Reshaping a minibinder for translation initiation factor IF-3

Our target is translation initiation factor IF-3 from an uncultured Oscillibacter species.

Target sequence: MNYGKFRFEQSKREKEARKNQHVVEIKEIRMSPGIDIGDFNTKLKNAQKFIAEGNRVKVSVRFRGREMAHTDIGRTLLKRFAEQCAETAALDKDAKLEGRMMSIFLSPKTGK

Starting binder: SEVERLLRLFRRLERRVKRFKKRVARAGRKIKRRLSKRDRNDFDNIMYNIDQAIDTTIFAVQDVIDELEEIIEMMEALQ

Computed backbone of the complex, before any changes:
């Protein structure tokens, strides 16, 4: 067996396998608590597109210092966002506040 | 004071960047309607990247505003 030829062919197959592999990325969508409906809808369409492409989507609400007294607004926004993606995406985790960011993760539903 | 003047300038900057964001979104929608289906996906990716960059800029400006407000509170506590 020609060992050098074997190594070259193995490397070639690995490279081709990587090219054919769908890369699952985490796409990020960020909002403020006061987001207007037009911007919300734009972000929603982007998230739905990313989900349709097989990507996981992190959707975040970023709070300013004074807005930290009203984080329920962000929770409501994220719930609405998840509900409008529910046909094609599963909610991986309930909204979690870490520092000034409240986030959820949406993953494509398998077999759809 | 100079800090108060800076605060007013950054608040004006925040409003202006938000206004530019709306203008960019409107222009993007108009352009997209004239594109072929093939070009729309690439265009959507470009517009997503632009929107992310604008939001990052807005958040950075807001961070500066929040810090300047903190400085003003500290100065007021000294008096």

The structures and binding outcomes we discuss are all computed predictions, and none comes from an assay.

For the first trial, consider Y48V+E69Q. Relative to the starting design, predicted affinity falls sharply. The binder's Y48 hydrogen-bonds to the backbone of target E28 and rests against F50, while its E69 forms a salt bridge with target R66. Valine lacks the ring and hydroxyl, and glutamine lacks the charge. The variant finds no reliable pose, and either loss could be responsible.

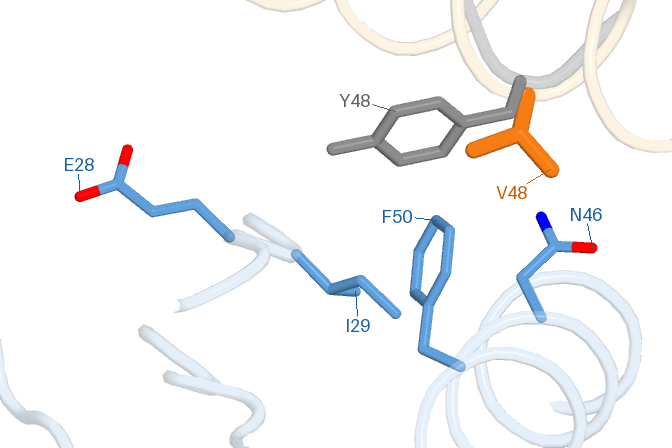
Y48V near target E28, I29, N46 and F50, with the old side chain gray, the new one orange and target residues blue. Each close-up shows one of several predicted models, with close polar atoms joined by dashes; the text goes by what most predictions agree on, which may be fewer bonds.

With K21R+D55S, the binder is predicted to hold the target far less firmly. In the current lead, still our starting design, K21 pairs with target D39 and D55 with target K43. Serine gives up a charge, and arginine keeps one in a bulkier shape. That may upset the pairing, though we have no dependable pose to inspect.

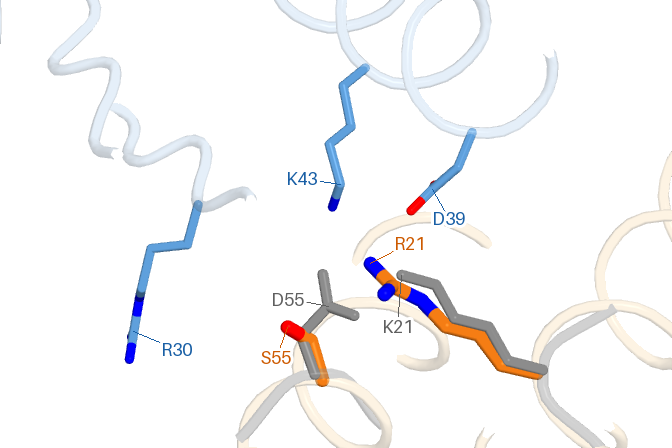
K21R+D55S laid onto the earlier pose, near target R30, D39 and K43.

F59I+E69Q versus the current lead: much weaker predicted binding. The binder's F59 lies against target R30 and R62, and an aromatic face suits arginine's flat, charged end. Isoleucine offers no such face, but the E69 bridge is also removed, so blame for the uncertain pose cannot be assigned.

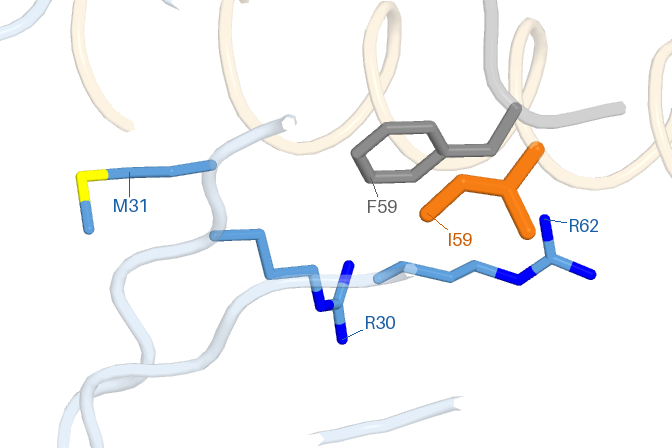
F59I beside target R30, M31 and R62.

Against the current lead, D63G+I65P is predicted to make a far poorer binder. Its D63 pairs with target R62, and its I65 only grazes target R64. No convincing pose emerges. Glycine removes the acid, and both glycine and proline tend to destabilize helices, so the second helix itself may suffer.

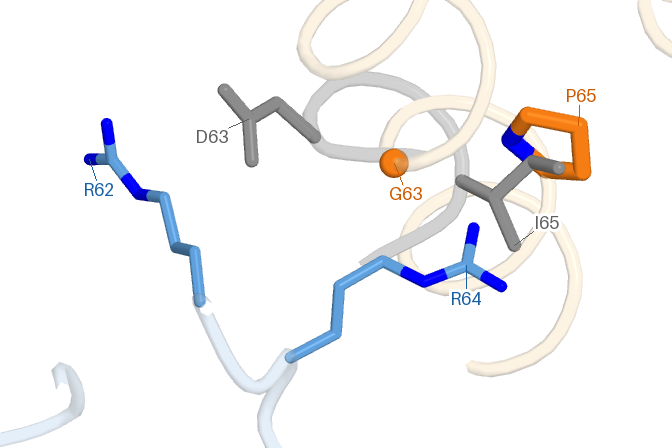
D63G+I65P near target R62 and R64.

Now consider Q52M+Q62W. Predicted affinity is about level with the current lead. At binder position 52, a hydrogen bond to the target's E28 backbone gives way to packing against E28 and R30. At binder position 62, tryptophan loses the hydrogen bond to target R62 but spreads across S32, R62, F63 and R64. Nearby, binder E69 loses its bridge to target R66. Added packing seems to offset lost polar contacts, and we keep the current lead.

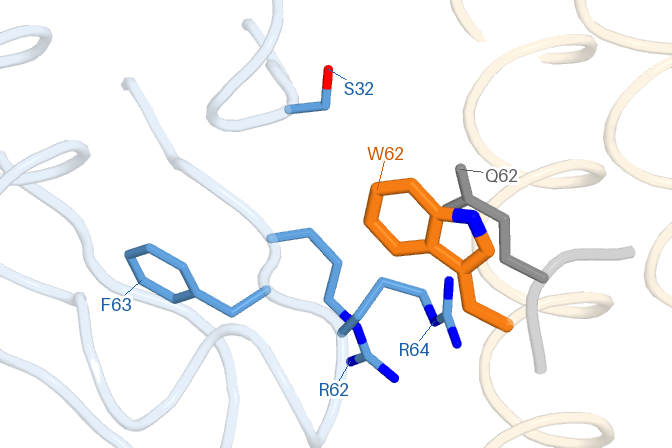
Q62W among target S32, R62, F63 and R64.

With Q62M+D66E, the modelled grip on the target loosens. Methionine still touches target R64 but cannot make glutamine's hydrogen bond to target R62. The binder's D66 bridges to target R64 and R100; the longer glutamate keeps the R100 bridge and reaches the target's G65 backbone, but only packs against R64. Since the previous trial tolerates losing that hydrogen bond, the lost salt bridge is a reasonable suspect.

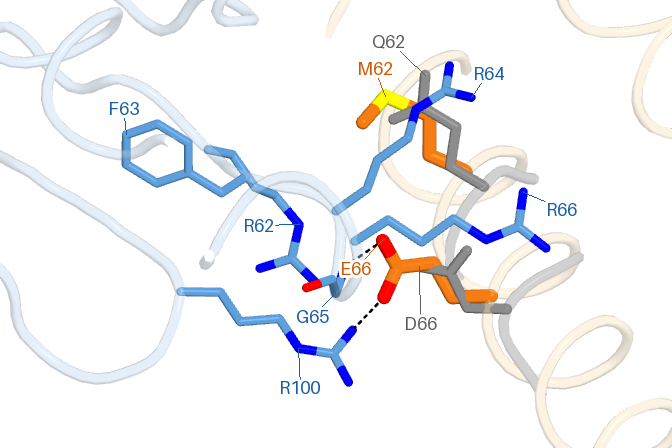
D66E+Q62M with target R62, F63, R64, G65, R66 and R100.

Y48M+E69Q versus the current lead: far weaker in the prediction, with no trustworthy pose. Methionine is hydrophobic but cannot reproduce tyrosine's ring against target F50 or its hydrogen bond to the target's E28 backbone. E69Q again removes an acid facing target R66, so we cannot separate the effects.

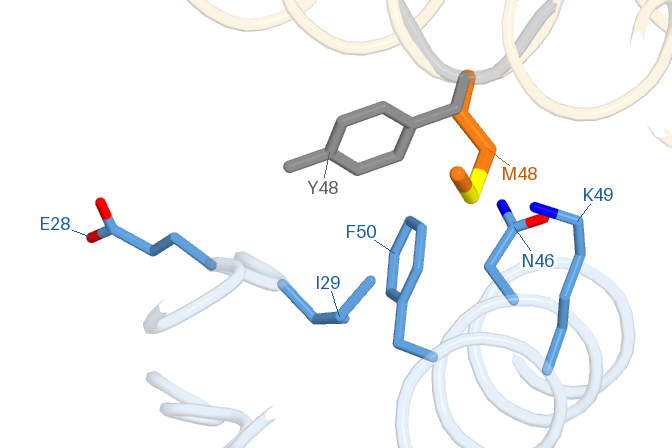
Y48M laid onto the earlier pose, near target E28, I29, N46, K49 and F50.

Against the current lead, E14Y+D66L is expected to bind much more poorly. The binder's E14 and D66 both pair with target R64, and D66 also with R100. Neither replacement is charged, and the variant has no settled placement. This arginine-rich patch probably needs acidic partners.

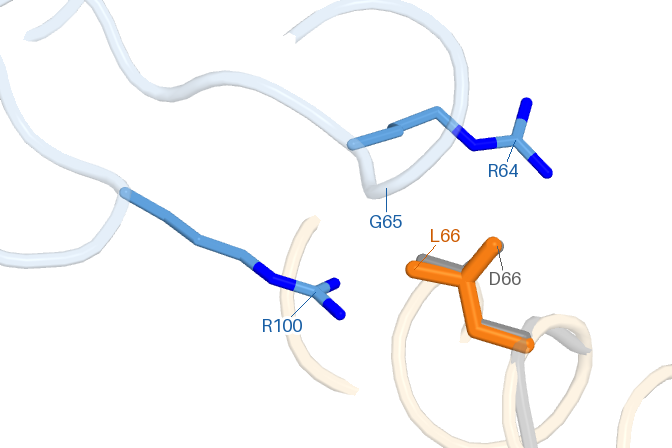
D66L laid onto the earlier pose, near target R64, G65 and R100.

Consider K21H+Y48V+D51K. Relative to the current lead, predicted affinity drops. The binder's K21 and D51 pair with target D39 and K43 respectively, whereas H21 and K51 make no lasting contact. Its V48 touches target N46 and K49 in place of E28 and F50. The pose shifts, and although binder N49 gains a hydrogen bond to target K49, binder N41 and N45 lose theirs. So valine at 48 can permit docking, here in a less favorable arrangement.

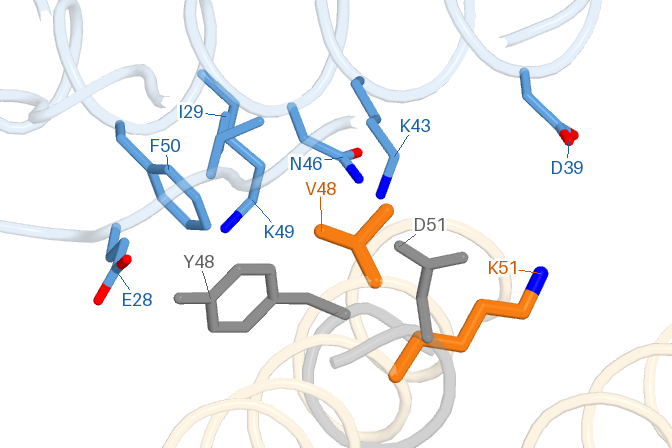
Y48V+D51K near target E28, I29, D39, K43, N46, K49 and F50.

With T56I+F59L, the binder is predicted to hold on far less firmly, and its pose is unresolved. Its T56 only brushes target R30, while F59 lies against both R30 and R62. Aliphatic replacements offer these arginines neither a polar group nor a ring, which may explain the decline.

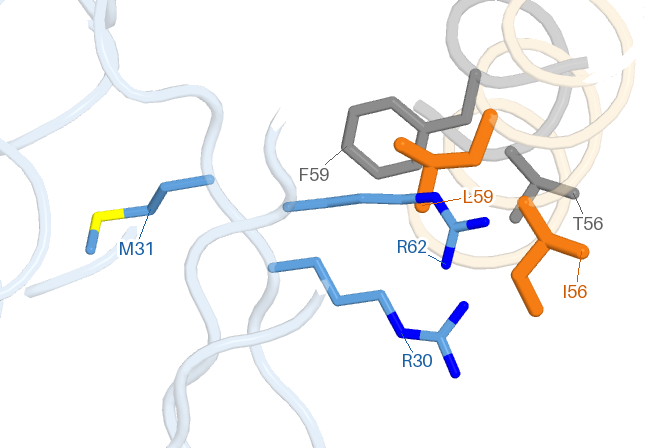
F59L+T56I near target R30, M31 and R62.

D44L+I65M versus the current lead: stronger predicted binding. Leucine, like the aspartate before it, rests against target K49, and may better suit lysine's hydrocarbon stem. Methionine packs against target R64, which isoleucine scarcely reaches. Binder T56 gains a hydrogen bond to target R30, binder D66 one to the target's G65 backbone, and binder E69 a bridge to target R64. Meanwhile, the binder loses its E14 bridge and Q62 hydrogen bond. Both changes carry forward, sharing the credit, in our new lead.

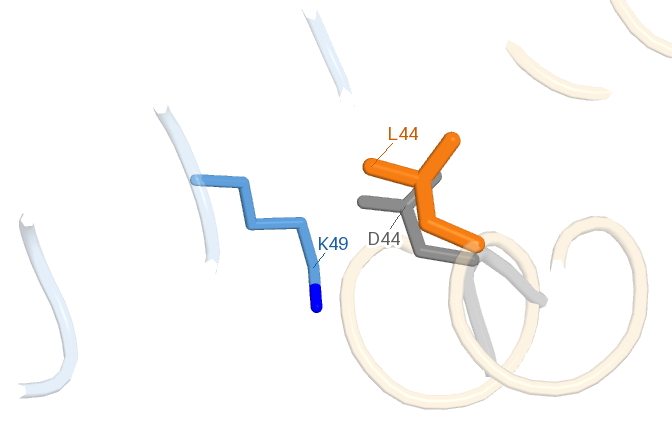
D44L beside target K49, with the old binder laid onto the new pose.

Against the current lead, R38A+M65I leaves predicted binding essentially unchanged. Alanine removes a binder charge close to the like-charged target K12. Isoleucine draws back from target R64, and the recent contacts from binder D66 to target G65 and binder E69 to target R64 disappear. The effects may cancel, or methionine may matter little. We keep the current lead.

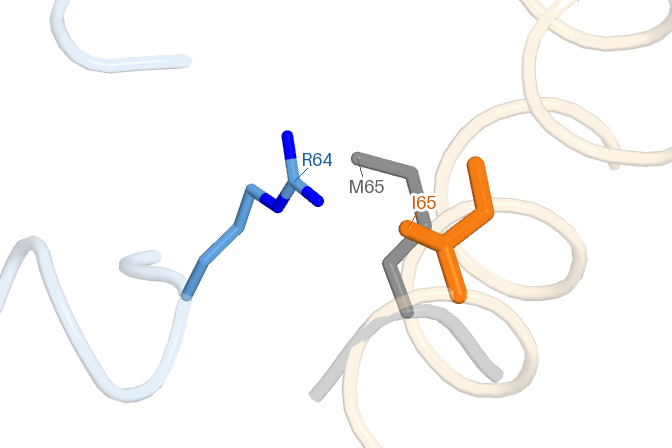
M65I beside target R64.

Consider R40E+T56D. Relative to the current lead, predicted affinity rises. Binder position 40 has no persistent target contact before or after. At 56, a hydrogen bond to target R30 becomes a salt bridge, and the binder's F59 backbone gains a hydrogen bond to target R62. The bridge is the likeliest explanation, although R40E could help by making the binder more negative toward a basic target. This variant becomes the current lead.

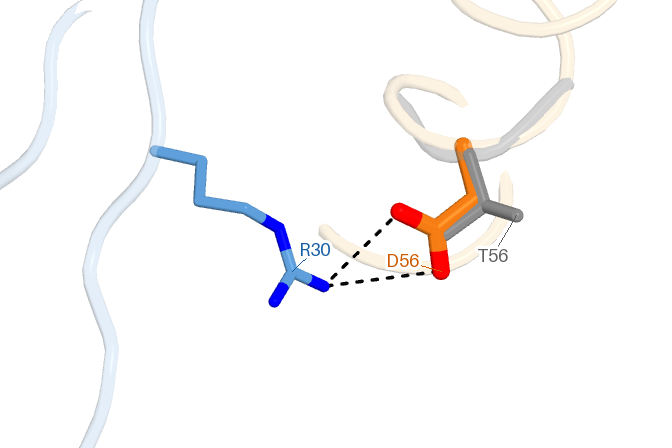
T56D beside target R30.

With V3P+L6R+K37G, the binder is predicted to hold the target more firmly. Positions 3 and 6 sit early in the binder's first helix, and 37 is in its loop. None keeps contact with the target in either form, and the binder's F59 backbone hydrogen bond is lost, so contacts do not explain this result. All three changes carry into the current lead.

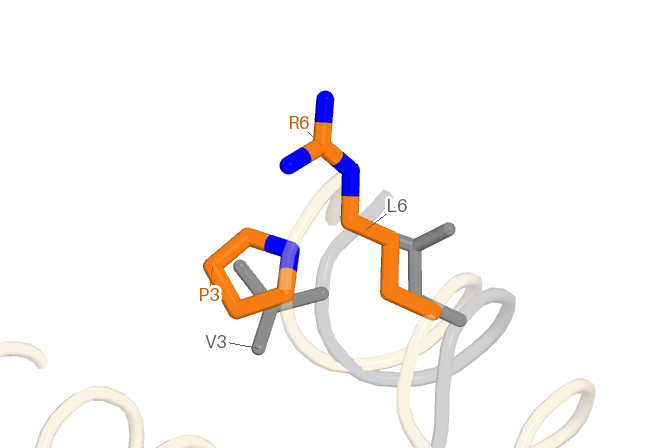
V3P+L6R, with no target residue close enough to be drawn.

N41S+D51N+M65L versus the current lead: about equivalent in predicted binding. Serine gives up the hydrogen bond to target K49 and only skims K49 and E53. Asparagine at 51 loses the bridge to target K43, but also removes a like charge near target D39, perhaps an even trade. Leucine hardly reaches target R64. These contacts look individually dispensable, though the current lead stays.

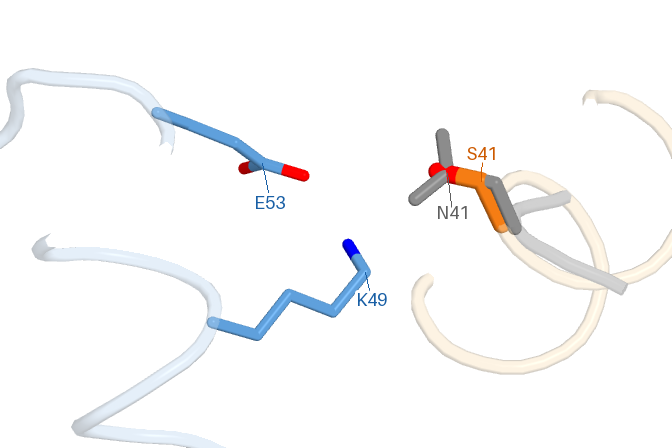
N41S near target K49 and E53.

Against the current lead, R38L+N41S+T57I is predicted to make a much poorer binder. Binder positions 38 and 57 have no stable target contact before or after, and S41 loses touch with target K49. The pose shifts: binder R29 replaces K21 as the partner of target D39, and binder L44 meets target F50. Because N41S is tolerated in the previous trial, the new hydrophobic residues or the combination may be responsible, though their own contacts do not show how.

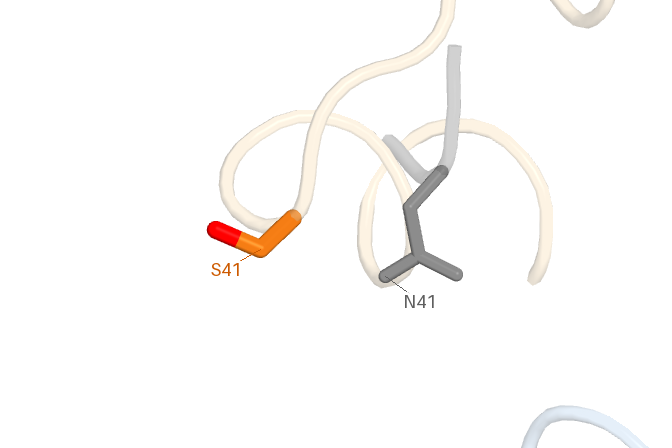
N41S, with the old binder laid onto the new pose and no target residue close enough to be drawn.

Consider D55E+F59L. Relative to the current lead, predicted affinity falls steeply. Glutamate keeps aspartate's bridge to target K43 and its proximity to D39. Leucine still touches target R62 but loses R30, and binder M65 comes away from target R64. The missing ring is the likelier cause, consistent with the other replacements of F59, although none is tested alone.

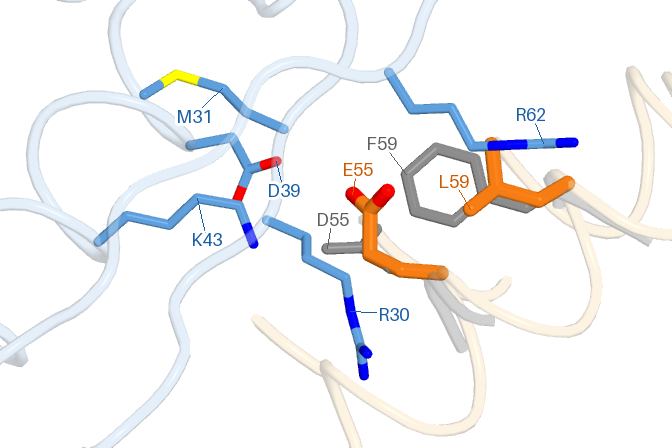
D55E+F59L near target R30, M31, D39, K43 and R62.

The best design overall is therefore the one reached in trial 14, carrying V3P+L6R+K37G+R40E+D44L+T56D+I65M. It is predicted to bind far better than the start, with a confidently modelled interface.

Final binder: SEPERRLRLFRRLERRVKRFKKRVARAGRKIKRRLSGRDENDFLNIMYNIDQAIDDTIFAVQDVMDELEEIIEMMEALQ

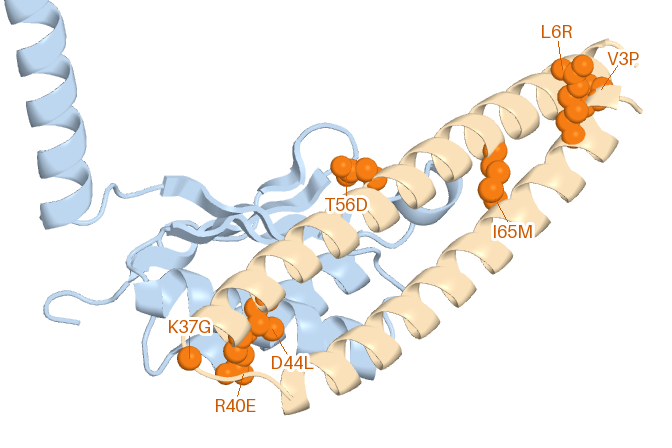
The final complex, with the target pale blue, the binder pale orange and side chains that differ from the start as orange spheres.

So what does this target want? The predictions favor a binder whose second helix presents aromatic rings among well-placed acids. Keep Y48, which hydrogen-bonds to the target's E28 backbone and packs against I29, N46 and F50, and keep F59 against target R30 and R62. For the acids, they favor binder D56 facing target R30, D63 facing R62, D66 facing R64 and R100, and E69 facing R64 and R66. Binder D55 pairs with target K43, while K21 and K22 on the first helix supply positive charge to target D39 and D36.

Around target K49, the favored design offers hydrophobic L44 and hydrogen bonds from N41 and N45. Binder positions 41, 51, 52, 62 and 65 appear more forgiving, each accepting a replacement in some combination. The predictions argue against aliphatic substitutes for the two rings, stripping acids from the arginine patch, and glycine or proline within the binding helix. Since every trial combines changes, these preferences remain inferences about individual positions.